# A Nanobody Against Paenibacillus Thioredoxin

A tryptophan on a β-strand offered its broad indole ring at one side of this site on the target, thioredoxin from Paenibacillus. Nearby, another stretch of strand mixed hydrophobic leucine and valine with positively charged lysine and arginine, and helices flanked the patch.

Target sequence: MAIQAIEEEEWLQLSRIGHGWDAVLFTTPLCGTCKVAERMLEVADAAGVTATLYRINLNFAPMLREQWRIESVPCLALVHRGKLVRKEYAMRSVDHVFRLLRELP

Starting nanobody: QVQLQESGGGLVQAGGSLRLSCAASGSSSTIKLADWDRQAPGKQRELVATIDFLGDTDYADSVKGRFTISRDNAKNTVYLQMNSLKPEDTAVYYCNAILEDGDGFLHEYWGQGTQVTVSS

Here is the predicted structure of the unmutated complex.
């Protein structure tokens, strides 16, 4: 239901055993556009998506930042079985985010 | 319609090599994630190797050091180089890919499978 705030190390452990889709929102604490992005994701989640939704503070995610080449926040990463499939920096609208997540294969 | 076309399977003696290819047809689609899976008779399907759109790879422990997954973006093709083959590698090998098409949405496709048989 809610977006899970999680740390990098814990997410990396979970991702090694997962079989589905994760959507990981990278944020920082003093990022106003990140709060907007998180709200969009919450609304999309309430409308019904199958991906597991996480939020990670990029200040404490140096391995994922480097591995996934995350250049700015907010960044929504779509992950399948622990592998990055897509990064989304410009989330556009709630409708776009919802469709992107709902139509994951 | 997009299709995945697998090739390169066959019969090989233990210790030999094969290279599997998986080509995505469809000019507007880009491979974002590709897997090779395998299924031996009477066993569950096993993930063998994965490559993402950044080129990062992962392998099943049973094939590490012997198999290499790679991609050629210009040909929209993924490869599995299989070296030092063992009878235990005998299986039908399937290509599975998540592609991003022209509308920016993700779709999953499966190939038909190609038989690899390793004789002792």
């Amino acid at each position: 239901m809610a977006i899970q705030a999680i740390e990098e190390e814990e997410w990396l452990q979970l991702s090694r055993i997962g079989h589905g889709w994760d959507a990981v929102l990278f944020t920082t604490p003093l990022c106003g556009t990140c709060k907007v992005a998180e709200r969009m994701l919450e609304v999309a989640d309430a409308a019904g998506v199958t991906a597991t939704l996480y939020r990670i503070n990029l200040n404490f995610a140096p391995m994922l930042r480097e591995q996934w080449r995350i250049e700015s926040v907010p960044c929504l990463a779509l992950v399948h079985r622990g592998k990055l499939v897509r990064k989304e920096y410009a989330m556009r609208s709630v409708d776009h985010v919802f469709r992107l997540l709902r139509e994951l294969p | 319609q997009v299709q995945l076309q697998e090739s390169g399977g066959g019969l090989v003696q233990a210790g030999g090599s094969l290279r599997l290819s998986c080509a995505a047809s469809g000019s507007s689609s880009t491979i974002k994630l590709a897997d090779w899976d395998r299924q031996a008779p009477g066993k569950q399907r096993e993930l063998v190797a994965t490559i993402d759109f950044l080129g990062d790879t992962d392998y099943a422990d049973s094939v590490k050091g012997r198999f290499t997954i790679s991609r050629d973006n210009a040909k929209n093709t993924v490869y599995l180089q299989m070296n030092s083959l063992k009878p235990e590698d005998t299986a039908v090998y399937y290509c599975n890919a998540i592609l991003e098409d022209g509308d920016g949405f993700l779709h999953e496709y499966w190939g038909q499978g190609t038989q690899v048989t390793v004789s002792s």

All structures and outcomes described here were predicted by a model, and none was measured in an experiment. Residues are numbered sequentially along each chain, not by an antibody convention.

In the starting complex, the binder's CDR1 met target H80, R81, K83 and V85. CDR2 lay along target K83 to R86 and reached W68, while CDR3 covered target W21 and the C-terminal region. Each design mutated the binder's parent sequence, meaning the best one found up to that point.

## 1. F53V

In CDR2, F53 rested against target L84, V85 and R86. With valine in its place, the design was predicted to bind better, and it became the parent sequence.

V53 kept target L84 and V85 but no longer reached R86. A compact, β-branched side chain may have fitted this strand more easily than an aromatic ring, while still covering its hydrophobic part.

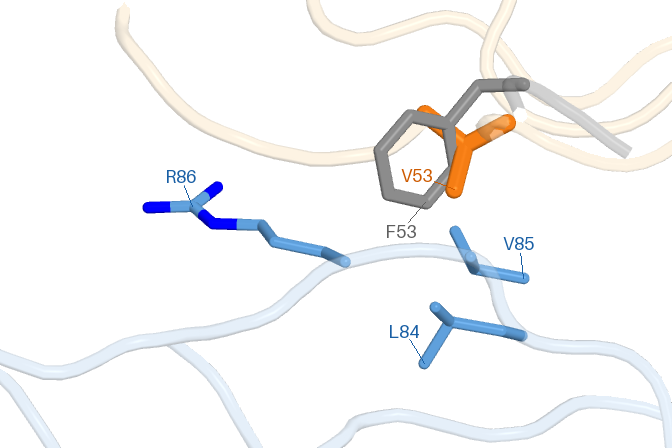
F53V beside target L84, V85 and R86, with the old side chain in gray, the new one in orange and target residues in blue. Here and below, any dashes link polar atoms that lie close in one sampled model; the discussion ignores those that don't recur across predictions.

## 2. D52Y and V53I

Two neighbors in CDR2 were enlarged together: D52, which touched target K83, and V53, which touched target L84 and V85. Predicted binding was far weaker, and the parent sequence stayed.

The complex could not be modelled reliably, so no new contacts could be assigned. Crowding or the loss of the aspartate may have disturbed the loop, but neither mutation could be blamed alone.

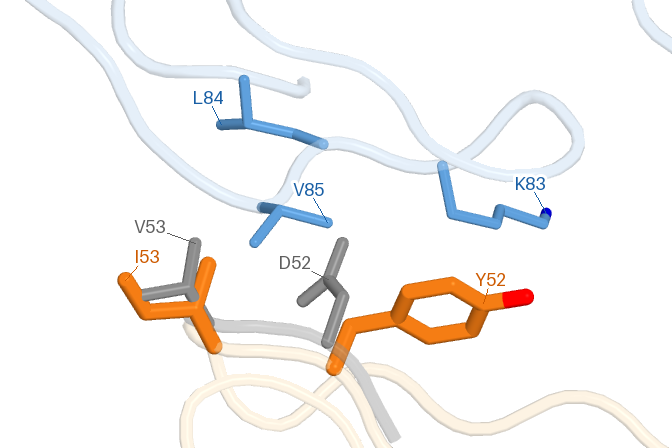
D52Y and V53I with target K83, L84 and V85.

## 3. F105L

The CDR3 residue F105 lay against target R99 and L100, near the C-terminus. Exchanging it for leucine left predicted binding about the same, and the design was not adopted.

L105 still met target R99 and traded L100 for E103. The aromatic ring appeared dispensable, perhaps because leucine could lie comparably well along the carbon portions of these charged side chains.

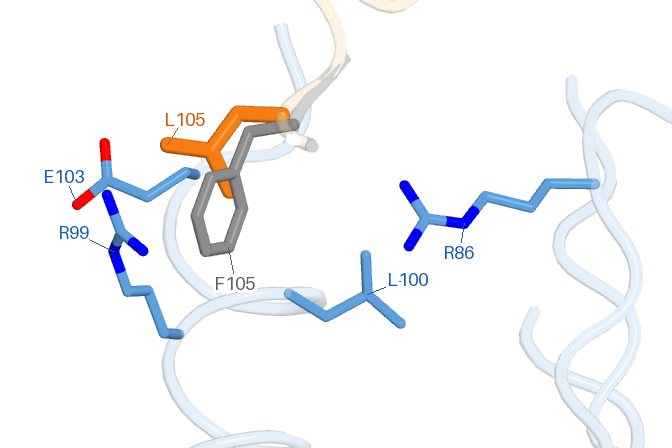
F105L with target R86, R99, L100 and E103.

## 4. L33Y and F105G

L33 in CDR1, which contacted target H80, K83 and V85, became tyrosine, while F105, beside target R99 and L100, became glycine. The predicted effect was neutral, so neither mutation was kept.

Y33 touched target H80, R81 and K83, and G105 had no lasting partner. Elsewhere, binder D37 gained a salt bridge to target R81, and binder V53 a backbone-to-backbone hydrogen bond with target L84. Gains may have offset losses, or both mutations may have mattered little.

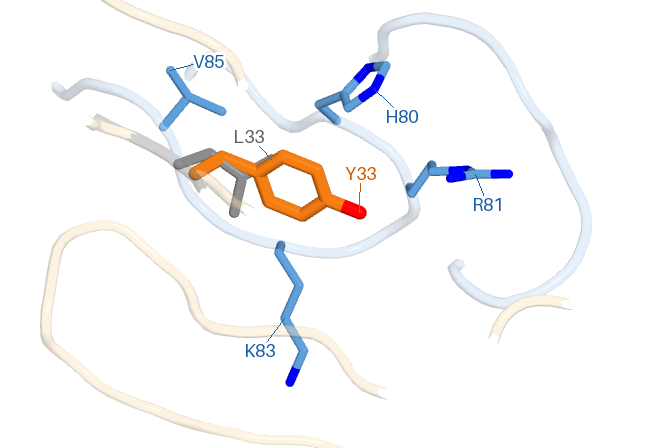
L33Y with target H80, R81, K83 and V85.

## 5. D56N and F105L

D56 in CDR2 only grazed target Q67. Its mutation to asparagine was combined with leucine in place of F105, the neighbor of target R99 and L100. This design was superior by the score, and both mutations joined F53V in the parent sequence.

N56 formed a hydrogen bond to the backbone of target Q67, and L105 lay against target E103. Since F105L alone had been neutral, D56N was the likelier source of the gain. An amide can donate a hydrogen bond to a backbone carbonyl, which a charged carboxylate cannot do.

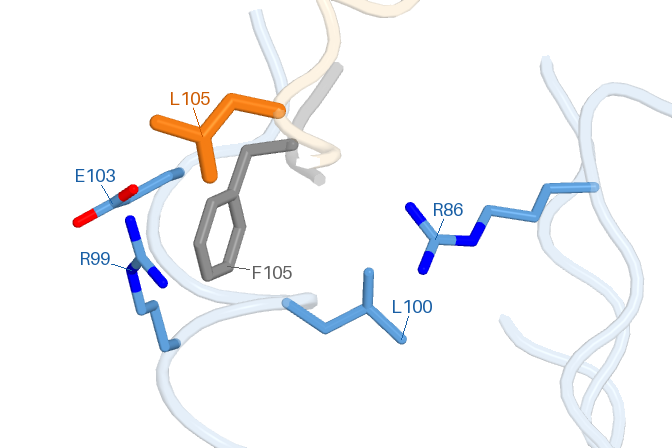
F105L shown with target R86, R99, L100 and E103.

## 6. K32Y

K32 in CDR1 leaned on target V85. Substituting tyrosine was expected to reduce affinity sharply, and the mutation was discarded.

Y32 touched target V85 and R86, and binder D103 gained a backbone hydrogen bond to target R99. However, binder V53 lost target V85. The ring may have displaced CDR2 from the strand, at a cost that the added contacts did not repay.

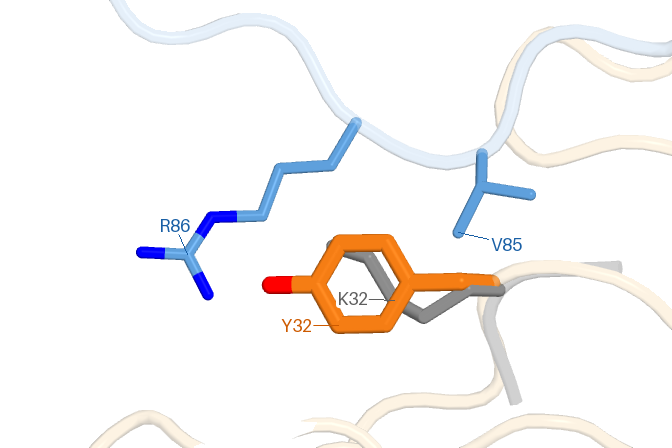
K32Y with target V85 and R86.

## 7. D52S

D52, which now lay against target L84, was shortened to serine. The design was predicted to bind far worse and was set aside.

S52 merely brushed target K83 and L84. Binder V53 also lost target V85, and binder N56 lost its hydrogen bond to target Q67. These losses along CDR2 suggested that the aspartate helped hold the loop in shape.

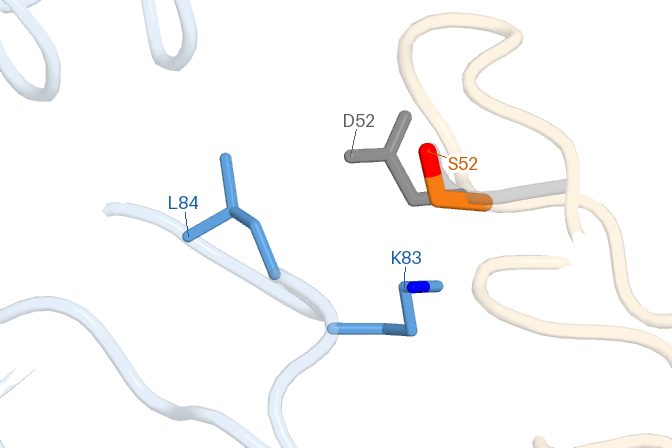
D52S with target K83 and L84.

## 8. G104A

G104 in CDR3 made a backbone hydrogen bond to target R86. Alanine here produced no appreciable change in predicted affinity, and the parent sequence retained glycine.

The bond survived, and binder D103 added a backbone hydrogen bond to target R99 without evident benefit. A main-chain interaction can tolerate a new side chain if there is room, as there seemed to be here.

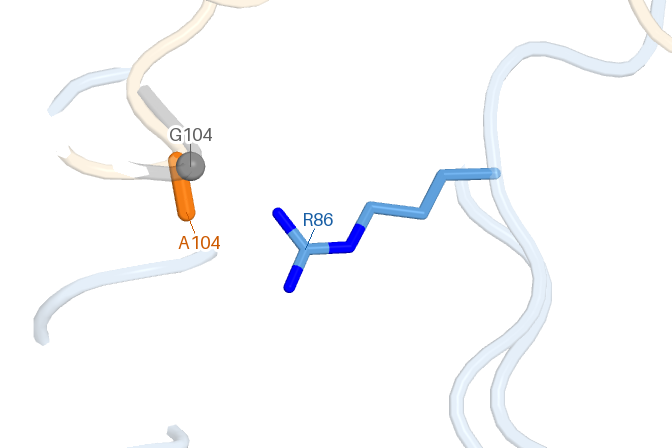
G104A with target R86.

## 9. L106N

L106 in CDR3, nestled against target W21 and V85, was changed to asparagine. The predicted effect was strongly negative, so leucine stayed.

No dependable arrangement of the complex emerged, leaving only the old contacts as a guide. Asparagine is close to leucine in size, but its amide would probably have shed water without finding good polar partners between an indole and a valine.

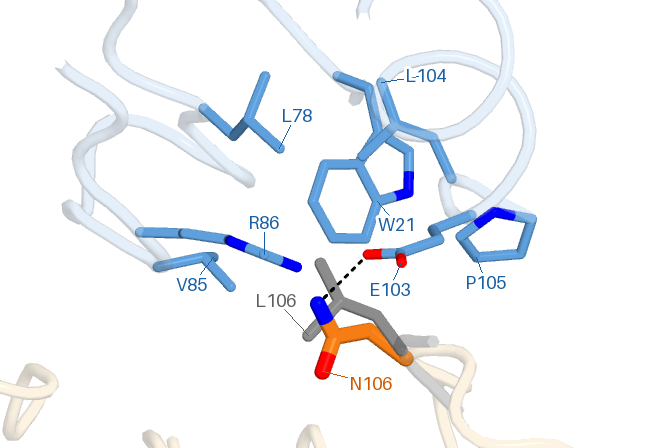
L106N with target W21, L78, V85, P105 and neighboring residues.

## 10. L54D

Aspartate replaced L54, the CDR2 residue that touched target W68, R69 and L84. The design was far inferior by the score and went no further.

D54 held no stable contact, even with target R69 as a possible partner. Binder V53 lost target L84 and V85, and binder N56 lost its bond to target Q67, although binder D37 gained a salt bridge to target R81. The leucine had probably anchored CDR2 on a largely nonpolar patch ill suited to a carboxylate.

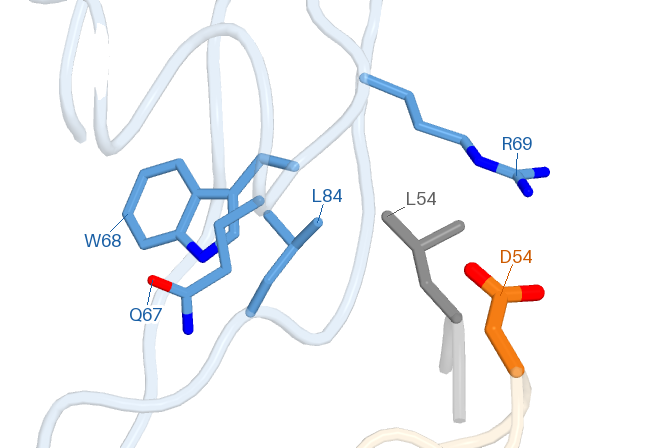
L54D with target Q67, W68, R69 and L84.

## 11. D52N

D52, in contact with target L84, was converted to its uncharged amide. Predicted binding was weaker, though the drop was smaller than with serine, and the parent sequence was unchanged.

N52 only skimmed target L84. The hydrogen bond from binder N56 to target Q67 disappeared, as did a salt bridge between binder E100 and target R86. Asparagine preserves aspartate's shape, so the carboxylate itself seemed to matter, perhaps for organizing the loop.

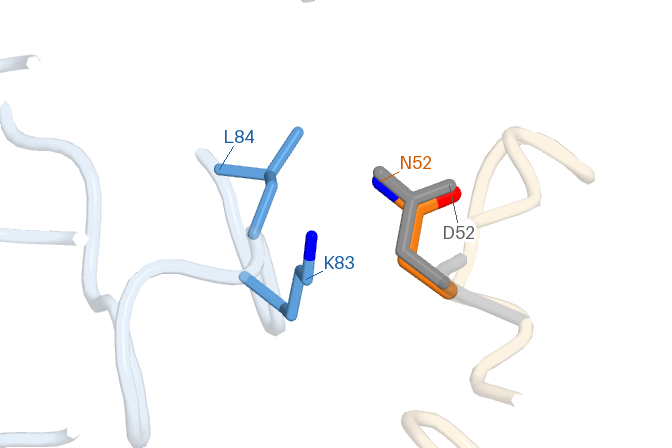
D52N with target K83 and L84.

## 12. E108D

E108 in CDR3 formed a salt bridge with target R81 and rested on target P105. Shortened to aspartate, it gave a design predicted to bind about equally well, which was not carried forward.

D108 kept target P105 but lost the salt bridge. That ion pair apparently contributed little, as is common where water competes for surface charges.

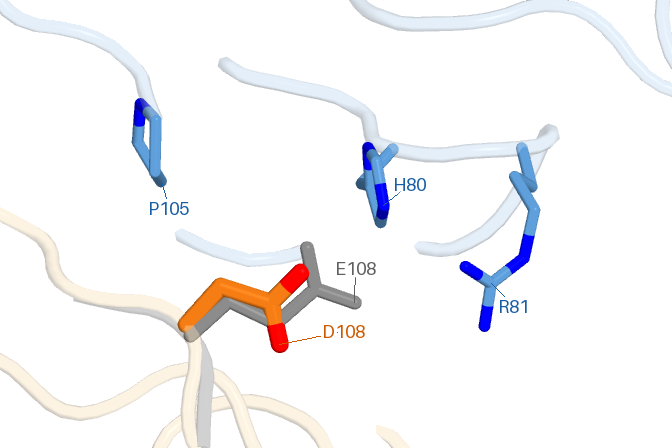
E108D with target H80, R81 and P105.

## 13. G104L and L105I

G104, with its backbone hydrogen bond to target R86, became leucine, and L105, against target E103, became isoleucine. By the score, the design was level with the parent sequence, which remained in place.

L104 preserved the hydrogen bond, whereas I105 made only glancing contact with target R99 and E103. Together with the earlier mutations here, this suggested that side-chain identity mattered little in this part of CDR3.

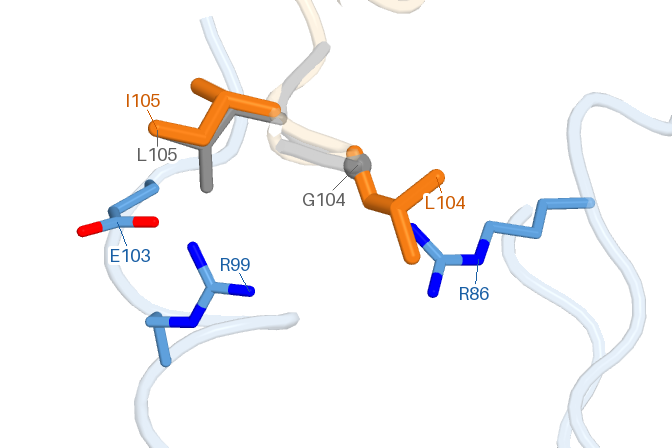
G104L and L105I with target R86, R99 and E103.

## 14. L54N and N56Q

Asparagine replaced L54, which contacted target W68, R69 and L84, and glutamine replaced N56, which bonded to the backbone of target Q67. The pair was expected to reduce affinity greatly and was dropped.

N54 found no persistent partner, and Q56 scarcely reached target Q67. Binder V53 again lost target L84 and V85, while binder D37 paired with target R81. The resemblance to L54D pointed to a lost hydrophobic anchor, though the longer amide at position 56 may also have contributed.

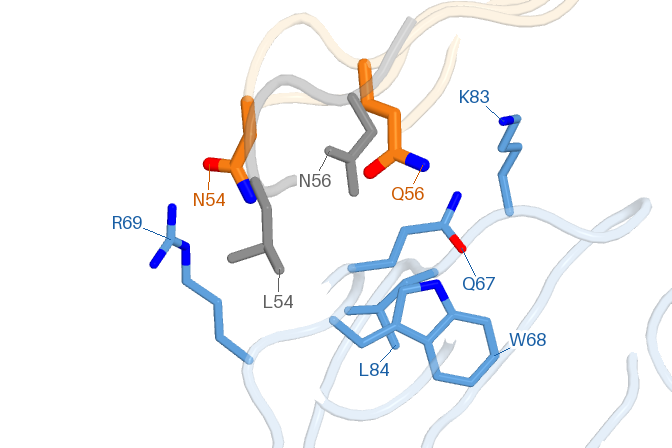
L54N and N56Q with target Q67, W68, R69, K83 and L84.

## 15. L33P and D52W

L33, lying on target H80, K83 and V85, was mutated to proline, and D52, next to target L84, to tryptophan. The design was predicted to bind much worse, and neither mutation was retained.

Its placement on the target was too uncertain to interpret. Proline restricts the backbone and removes an amide hydrogen, while tryptophan puts a large ring where the carboxylate had been. Either could have deformed the binding surface.

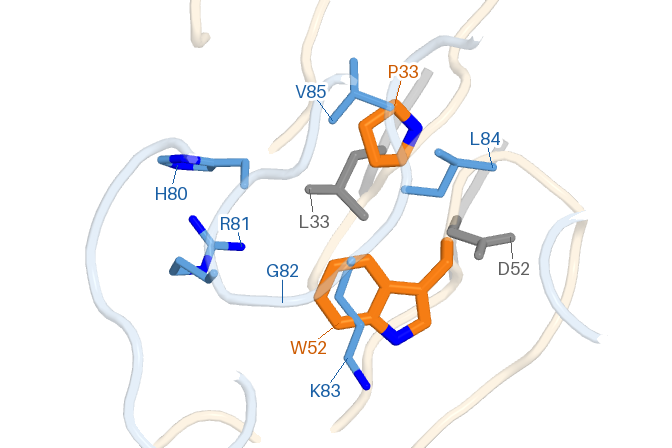
L33P and D52W, laid onto the earlier design's pose, with target H80 through V85.

## 16. D35G

D35 in CDR1 formed a salt bridge with target R81. Removing its side chain by mutation to glycine was expected to enhance affinity, and the design became the parent sequence.

G35 had no steady partner, but the binder's framework residue D37 took over the salt bridge to target R81. Binder E108 gained a hydrogen bond to target H80, while binder E100 lost its salt bridge to target R86. Removing one of two nearby carboxylates may have eased repulsion and allowed a better pairing with the arginine.

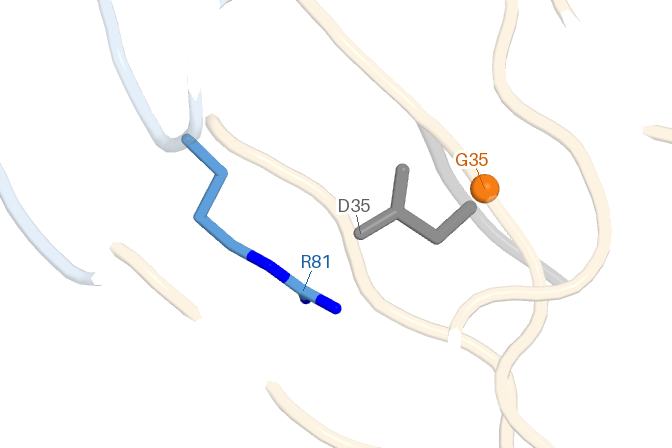
D35G with target R81.

## The resulting nanobody

Best sequence overall: QVQLQESGGGLVQAGGSLRLSCAASGSSSTIKLAGWDRQAPGKQRELVATIDVLGNTDYADSVKGRFTISRDNAKNTVYLQMNSLKPEDTAVYYCNAILEDGDGLLHEYWGQGTQVTVSS

This design carried D35G, F53V, D56N and F105L. It was predicted to bind far better than the starting nanobody, and its interface was modelled with confidence.

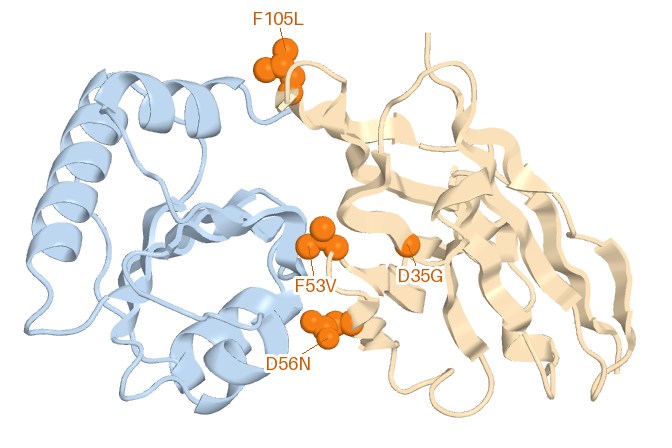
The whole final complex, with the target in pale blue, the binder in pale orange and side chains that differ from the start as orange spheres.

## What the target wants from a binder

The predictions favored hydrophobic side chains of moderate size over the target's tryptophans and central strand: binder L54 against target W68 and L84, binder L106 against target W21 and V85, and a compact V53 against target L84 and V85. Binder L33 and I98 extended this packing around target H80, though neither was varied alone.

Around that core, they favored aspartate at binder position 52, apparently to support CDR2, and asparagine at 56 to bond with the backbone of target Q67. They also favored glycine at 35, with binder D37 serving target R81. That salt bridge appeared in neutral and inferior designs too, so it was not sufficient by itself. Binder positions 104, 105 and 108 tolerated the substitutions tried.

The predictions disfavored polar replacements for binder L54 or L106, tyrosine in place of K32, and every design that gave up D52. Wherever an inferior design could be modelled, CDR2 had lost some of its hold on the target, and contacts gained elsewhere did not rescue it.